Substitutions in an antibody Fv against a bacteriocin-protection protein

The target was a bacteriocin-protection protein, or possibly one domain of it. The site spanned several helices and their neighbouring loops, out to the C-terminus of the sequence used. Every structure and binding outcome here was computed, and none was measured.

Target sequence: MKANDDLPVVTFETREQLRAWLMENHATSAGIWLRIYKKASGVQSVAFEEVLDEGLCFGWSESMRRKGDEQSYLQKFTPRRTKGTTSKRNLEHAKRLIEEGKMMPAGLRALGMA

Starting Fv: VH: EVQLEQSGAELMKPGASVKISCKATGYDFTEGTIEWIKQRPGHSLEWIGEIILLILHAYYNEKVKGKVTFTADASSNTAYMQLSSLTSEDSAVYYCARNNLDDNYWGQGTTLTVSS VL: DIELTQSPATLSVTPGDSVSLSCRASQSVNNYLHWYQQKSHESPRLLIKYASERESGIPSRFSGSGSGTDFTLSINSVETEDFGVYFCQQTLPWPLTFGGGTKLDIK

The predicted pose of the binder on its target:
Amino acid sequence: MKANDDLPVVTFETREQLRAWLMENHATSAGIWLRIYKKASGVQSVAFEEVLDEGLCFGWSESMRRKGDEQSYLQKFTPRRTKGTTSKRNLEHAKRLIEEGKMMPAGLRALGMA
Amino acid sequence: EVQLEQSGAELMKPGASVKISCKATGYDFTEGTIEWIKQRPGHSLEWIGEIILLILHAYYNEKVKGKVTFTADASSNTAYMQLSSLTSEDSAVYYCARNNLDDNYWGQGTTLTVSS
Amino acid sequence: DIELTQSPATLSVTPGDSVSLSCRASQSVNNYLHWYQQKSHESPRLLIKYASERESGIPSRFSGSGSGTDFTLSINSVETEDFGVYFCQQTLPWPLTFGGGTKLDIK
């Protein structure tokens, strides 16, 4: 993890936009700060649960959270740095994502399943 | 050392079914996947699909939907590919492979000939 | 499905020549592009993974470059053992796909 968090701040309105970005960038990007809007704000953005799911699909993980503005927070979202063993929780989520047709080869590799 | 040993050549009639085996040695069979690849004479490699051995989940190329079934038996460290309703278009060499990109191993190939 | 187009289909060279083989993807595969060599009556052999990472045991005369849609396999000073067919493969999304191959022949 970088000591200086100069990663770009990015907002996605939909899960599909986040996924499209990951398709293009997941292998080359060092990470982003995802701006996630609170539900009460009325501003459309990806939900945190969708970020977690797409992270599993592409081998990315969430970590540090930072204040955004009054309506949002920033979620650090970066490539998973270690390959290999996965928790039972992540395995169960991976099975669900496979059944939903959302899993990617990169995600299976990051989980040590491929 | 990792080895993938495939079953021998098959001569089959149209309409029959065949099951090709791929026995793995030298690694934990449940780690990773087994892929299956078809190669007709003079043609490129065609990915048929793969099976995730930890959970026994198969991904198939849509082009082979209904033709192919993958199975595996962890007690014998063997993966299987069954082809049904054989036609002359199924005549090819079939490879199994372990391609987790840290380890890349291919079986020796199984020649399938379908003729009336 | 992501289509991989390899060119040229056949390349005839004399040992000692240097060559470049092209693989073009119908849409971005990022760096999930790999190169295989297949000799007559043999299984494919991985040469280059992730566009540019040489597999263990592969001679340094083989190198790969490119990202996104345009990829190149280079062989510096071809040796007689290098003749055969070369395939590219993408592994970004399912279905995994291969190119049509480039045959490297002796002139």

Numbering is sequential along each chain. Antibody residues are marked heavy or light, and unmarked residues belong to the target. In the starting model, the light chain lay against M23, E24, H26, A27 and the stretch from M103 to L108. The heavy chain reached K83, K95, I98, L108, R109, M113 and A114.

1. The first round tested heavy N99S in CDR-H3, where the asparagine had no steady target contact. Predicted binding was essentially unchanged, so the starting design stayed. Serine made no steady contact either, and although heavy L101 lost its packing against R109, this carried no evident cost.

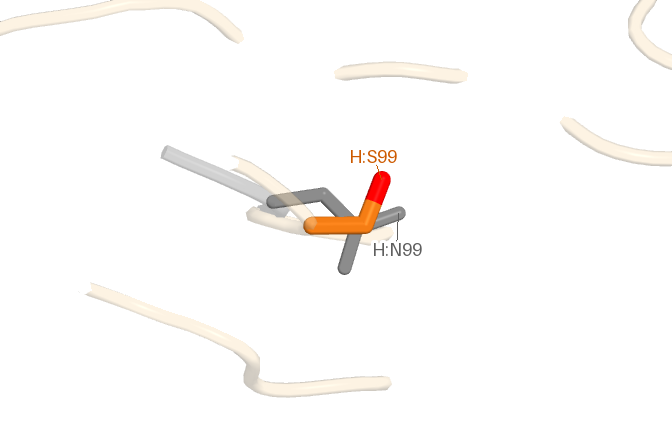
Heavy N99S, with no target residue near enough to draw; close-ups show the old side chain in gray, the new in orange and target residues in blue. In every panel, a dashed line is a polar contact in that particular model; the text follows the consensus of the predictions, so the two can differ.

2. Light T91Y replaced a CDR-L3 threonine that only grazed P105. Predicted binding went down, and the substitution was dropped. The tyrosine packed against R109 and hydrogen-bonded to it through its backbone, but light Y32 lost its hydrogen bond to H26. The bulky ring may have disturbed the neighbouring loop.

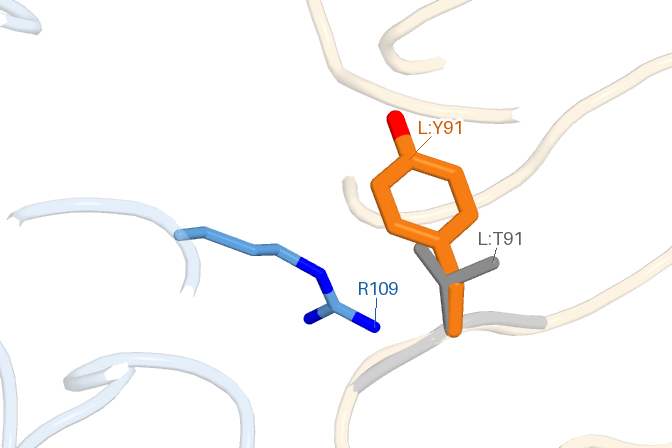
Light T91Y beside R109, with the old binder laid onto the new pose.

3. Light L96F changed another CDR-L3 residue that brushed P105. Modelled binding was better than at the start, making this the best design so far. Phenylalanine packed on P105, and the light T91 backbone gained a hydrogen bond to R109. Aromatic faces stack well against proline rings, which probably outweighed the losses: heavy L101 packing on R109, and the hydrogen bonds from light N30 to the E24 backbone and from light Y32 to H26.

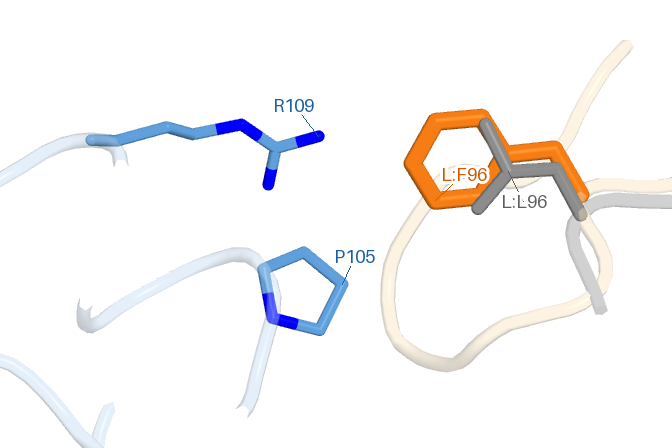
Light L96F with P105 and R109.

4. Heavy I52D altered a CDR-H2 isoleucine that packed against L108 and M113. The predicted effect on binding was severely detrimental, and isoleucine stayed. The variant could not be placed on the target with confidence, so its contacts were unknown. A carboxylate would presumably pay heavily for shedding water against these nonpolar side chains.

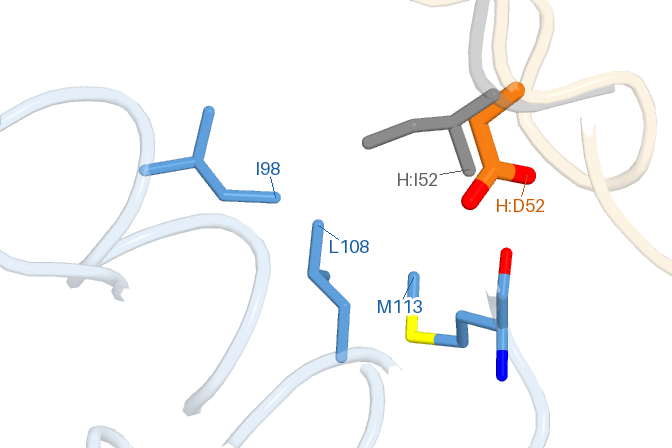
Heavy I52D laid onto the earlier design's pose, with I98, L108 and M113.

5. Light F96W enlarged the ring that rested on P105. The model had this variant far underperforming the best design so far, and it was discarded. Tryptophan only skimmed P105 and R109, while light W94 lost its packing on M103. The indole was probably too large to seat properly.

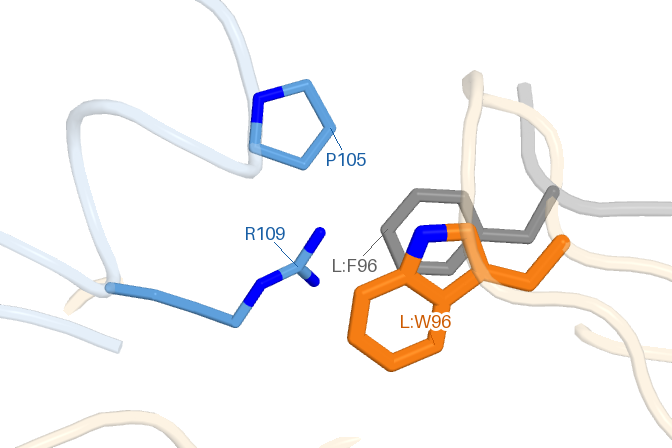
Light F96W with P105 and R109.

6. Light F96V exchanged the same ring on P105 for a small branched side chain. The variant ranked far lower for predicted binding, so phenylalanine remained. Valine had no steady target contact, and light Y32 came off R109. Though hydrophobic, valine was apparently too short to reach the proline.

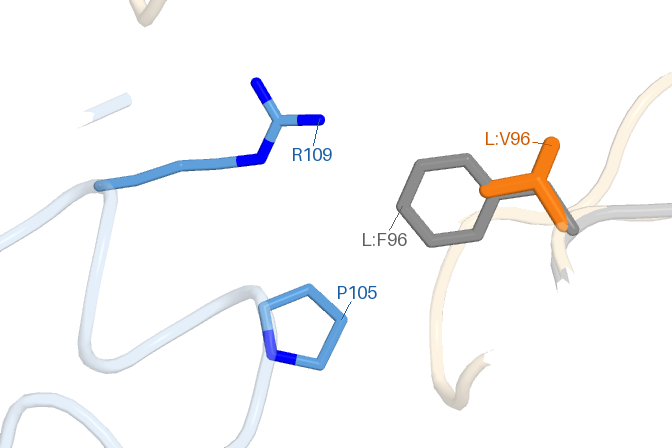
Light F96V with P105 and R109.

7. Heavy L54I changed a CDR-H2 leucine that lightly touched L91 and M113. Computed binding was left about the same, and leucine was retained. Isoleucine packed more definitely on both residues, so closer contact here did not translate into a predicted gain.

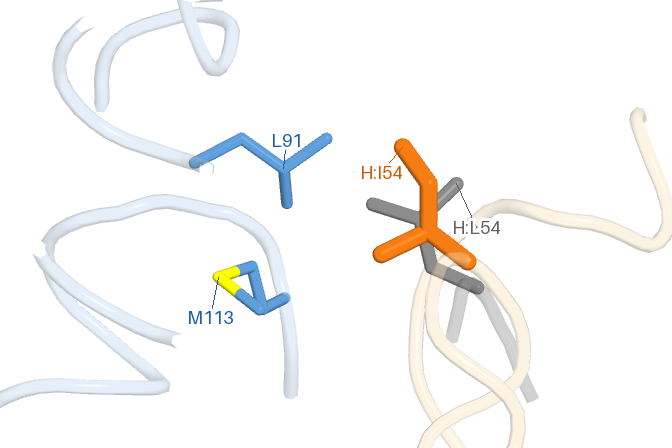
Heavy L54I with L91 and M113.

8. Heavy N99L returned to the asparagine that lacked steady target contact. The binding prediction was flat, and the substitution was not kept. Leucine did not engage the target either. Elsewhere, light N30 gained a hydrogen bond to the A27 backbone as light Y32 lost its packing on A27. Together with the serine result, this suggested a tolerant position.

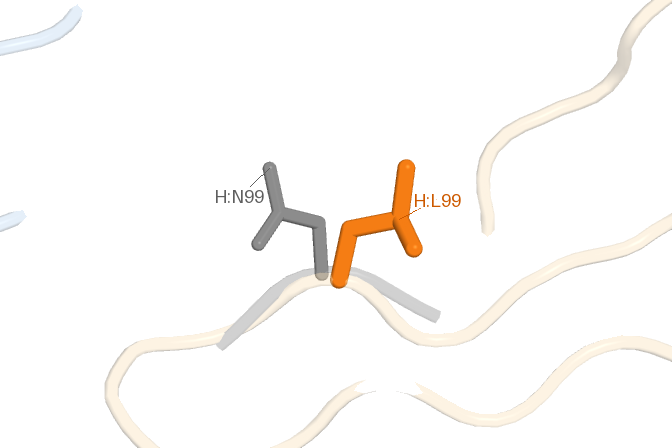
Heavy N99L, with no target residue close enough to draw.

9. Heavy L101I replaced a CDR-H3 leucine that now packed on K83. Predicted binding was on par with the best design so far, which stood. Isoleucine packed there too, and either isomer could plausibly cover the lysine's aliphatic stem.

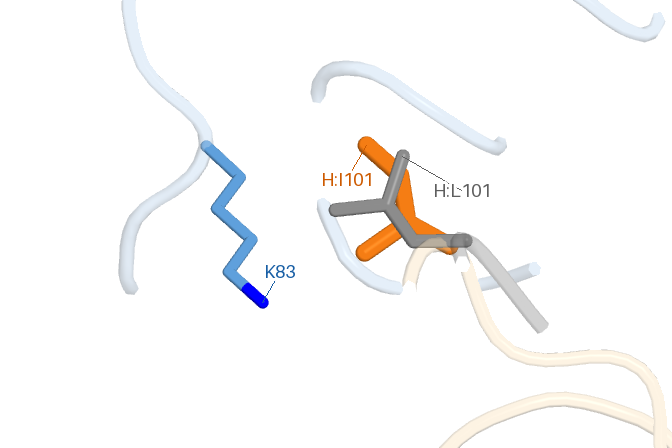
Heavy L101I with K83.

10. Light S28A removed the hydroxyl from a CDR-L1 serine with no steady target contact. The computed effect on binding was neutral, and serine stayed. Alanine also stood clear of the target, so the hydroxyl probably contributed little.

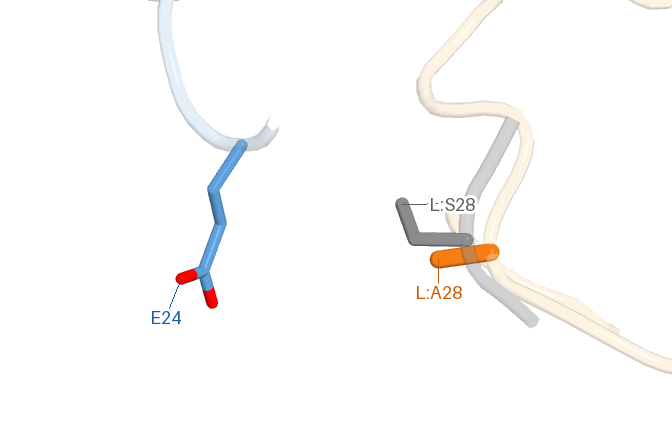
Light S28A near E24.

11. Heavy T33V changed a CDR-H1 threonine that packed against A114. The variant was predicted to match the best design so far and was not adopted. Valine, nearly identical in shape, kept the contact, suggesting that shape mattered more than the hydroxyl.

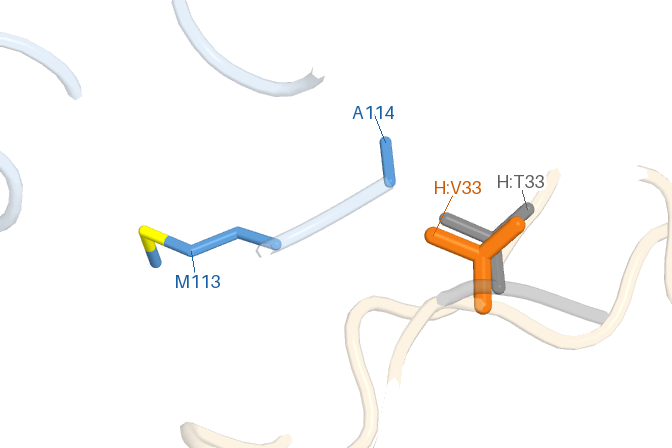
Heavy T33V with M113 and A114.

12. Light Y32R replaced a CDR-L1 tyrosine lying against H26, A27 and R109. It ranked lower for predicted binding and was set aside. Arginine packed only on A27, and the light T91 backbone lost its hydrogen bond to R109, although heavy L101 regained packing there. Losing the broad ring and putting a positive charge near R109 may both have hurt.

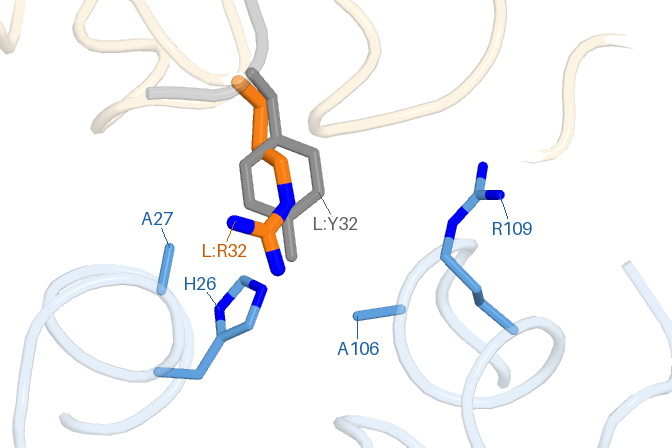
Light Y32R with H26, A27, A106 and R109.

13. Heavy N100Y changed a CDR-H3 asparagine in glancing contact with A114. Predicted binding improved, and this became the best design so far, carrying light F96 with it. Tyrosine itself only brushed G112 and A114, but heavy L101 gained a backbone-to-backbone hydrogen bond with A114. The benefit may have been indirect, with the ring settling the loop against the end of the target chain.

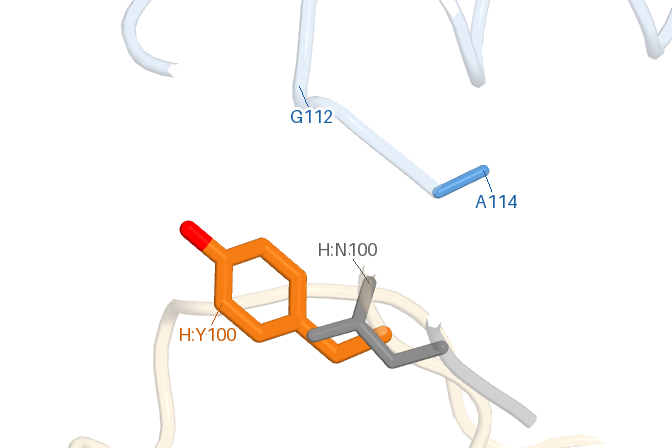
Heavy N100Y with G112 and A114.

14. Light F96Y added a hydroxyl to the ring packed on P105. Predicted binding held level, so phenylalanine was kept. Tyrosine preserved the packing and added a hydrogen bond to R109. That bond may have done little more than repay the cost of taking the hydroxyl out of water.

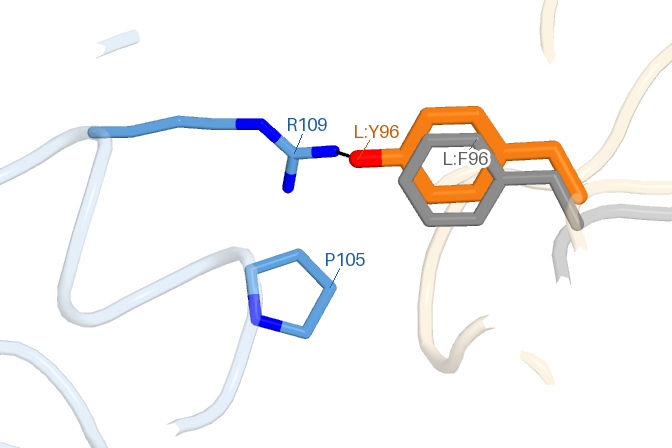
Light F96Y with P105 and R109.

15. Heavy L54T revisited the leucine at the edge of L91 and M113. Modelled binding was comparable to the best design so far, and leucine again stayed. Threonine touched the same residues just as lightly. Since isoleucine had also been neutral, this side chain probably bore little of the load.

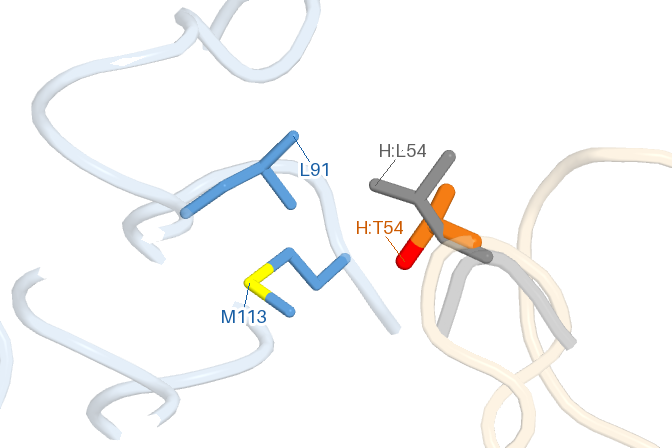
Heavy L54T with L91 and M113.

16. Light P93Q replaced a CDR-L3 proline that grazed M104 and P105. The predicted effect on binding was negligible, and proline was retained. Glutamine skimmed those residues and M23 without gripping them. The loop apparently did not depend on proline's rigidity.

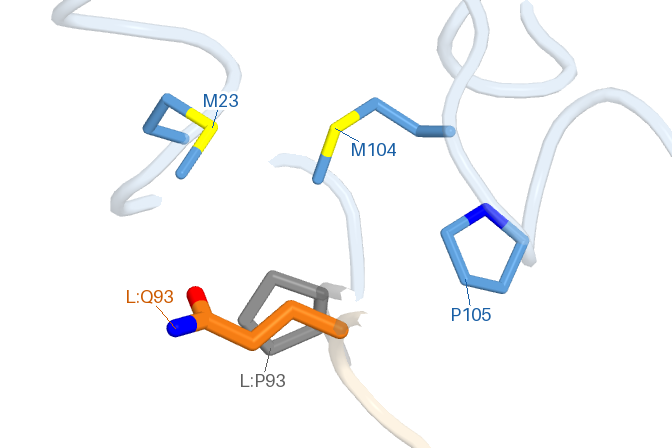
Light P93Q with M23, M104 and P105.

17. Light F96D put a carboxylate in place of the ring on P105. The variant was predicted to bind far more weakly than the best design so far and was rejected. Aspartate made no steady contact, even with the nearby R109, and light T91 lost a hydrogen bond to that arginine. Short and charged, it likely could not replace the nonpolar packing.

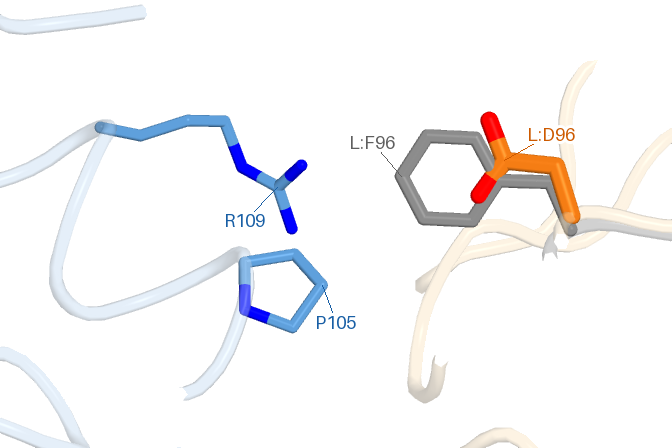
Light F96D with P105 and R109.

The best design overall came from round 13 and combined light L96F with heavy N100Y. Its predicted binding was far better than that of the starting Fv, and its interface was modelled with confidence.

Final Fv: VH: EVQLEQSGAELMKPGASVKISCKATGYDFTEGTIEWIKQRPGHSLEWIGEIILLILHAYYNEKVKGKVTFTADASSNTAYMQLSSLTSEDSAVYYCARNYLDDNYWGQGTTLTVSS VL: DIELTQSPATLSVTPGDSVSLSCRASQSVNNYLHWYQQKSHESPRLLIKYASERESGIPSRFSGSGSGTDFTLSINSVETEDFGVYFCQQTLPWPFTFGGGTKLDIK

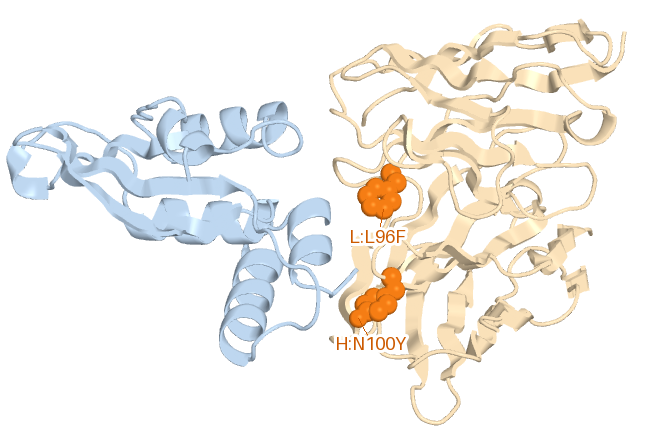
The final complex, with the target in pale blue, the Fv in pale orange and side chains that differ from the start as orange spheres.

The predictions favored a well-fitted, largely nonpolar surface against this target. P105 was best served by a single aromatic ring at light 96, either phenylalanine or tyrosine. Leucine did less well, and tryptophan, valine and aspartate did far worse. The L108 and M113 patch suited the hydrophobic isoleucine at heavy 52, and tyrosine at light 32 covered H26, A27 and R109, with a hydrogen bond to H26 in the final model. Threonine at light 91 hydrogen-bonded to R109. Tyrosine was preferred to asparagine at heavy 100, possibly because it helped the heavy L101 backbone pair with A114.

Other contacts in the final model were never tested by substitution: light W94 on M103, M104, P105 and L108, light N30 on A27, heavy I55 on K95 and M113, heavy H57 on I98, and the salt bridge from heavy D102 to K83. Heavy 33, 54, 99 and 101 and light 28 and 93 tolerated what was tried without gain. The predictions argued against the charged replacements tried at heavy 52, light 32 and light 96, against tyrosine's bulk at light 91, and against assuming that an added contact means tighter binding.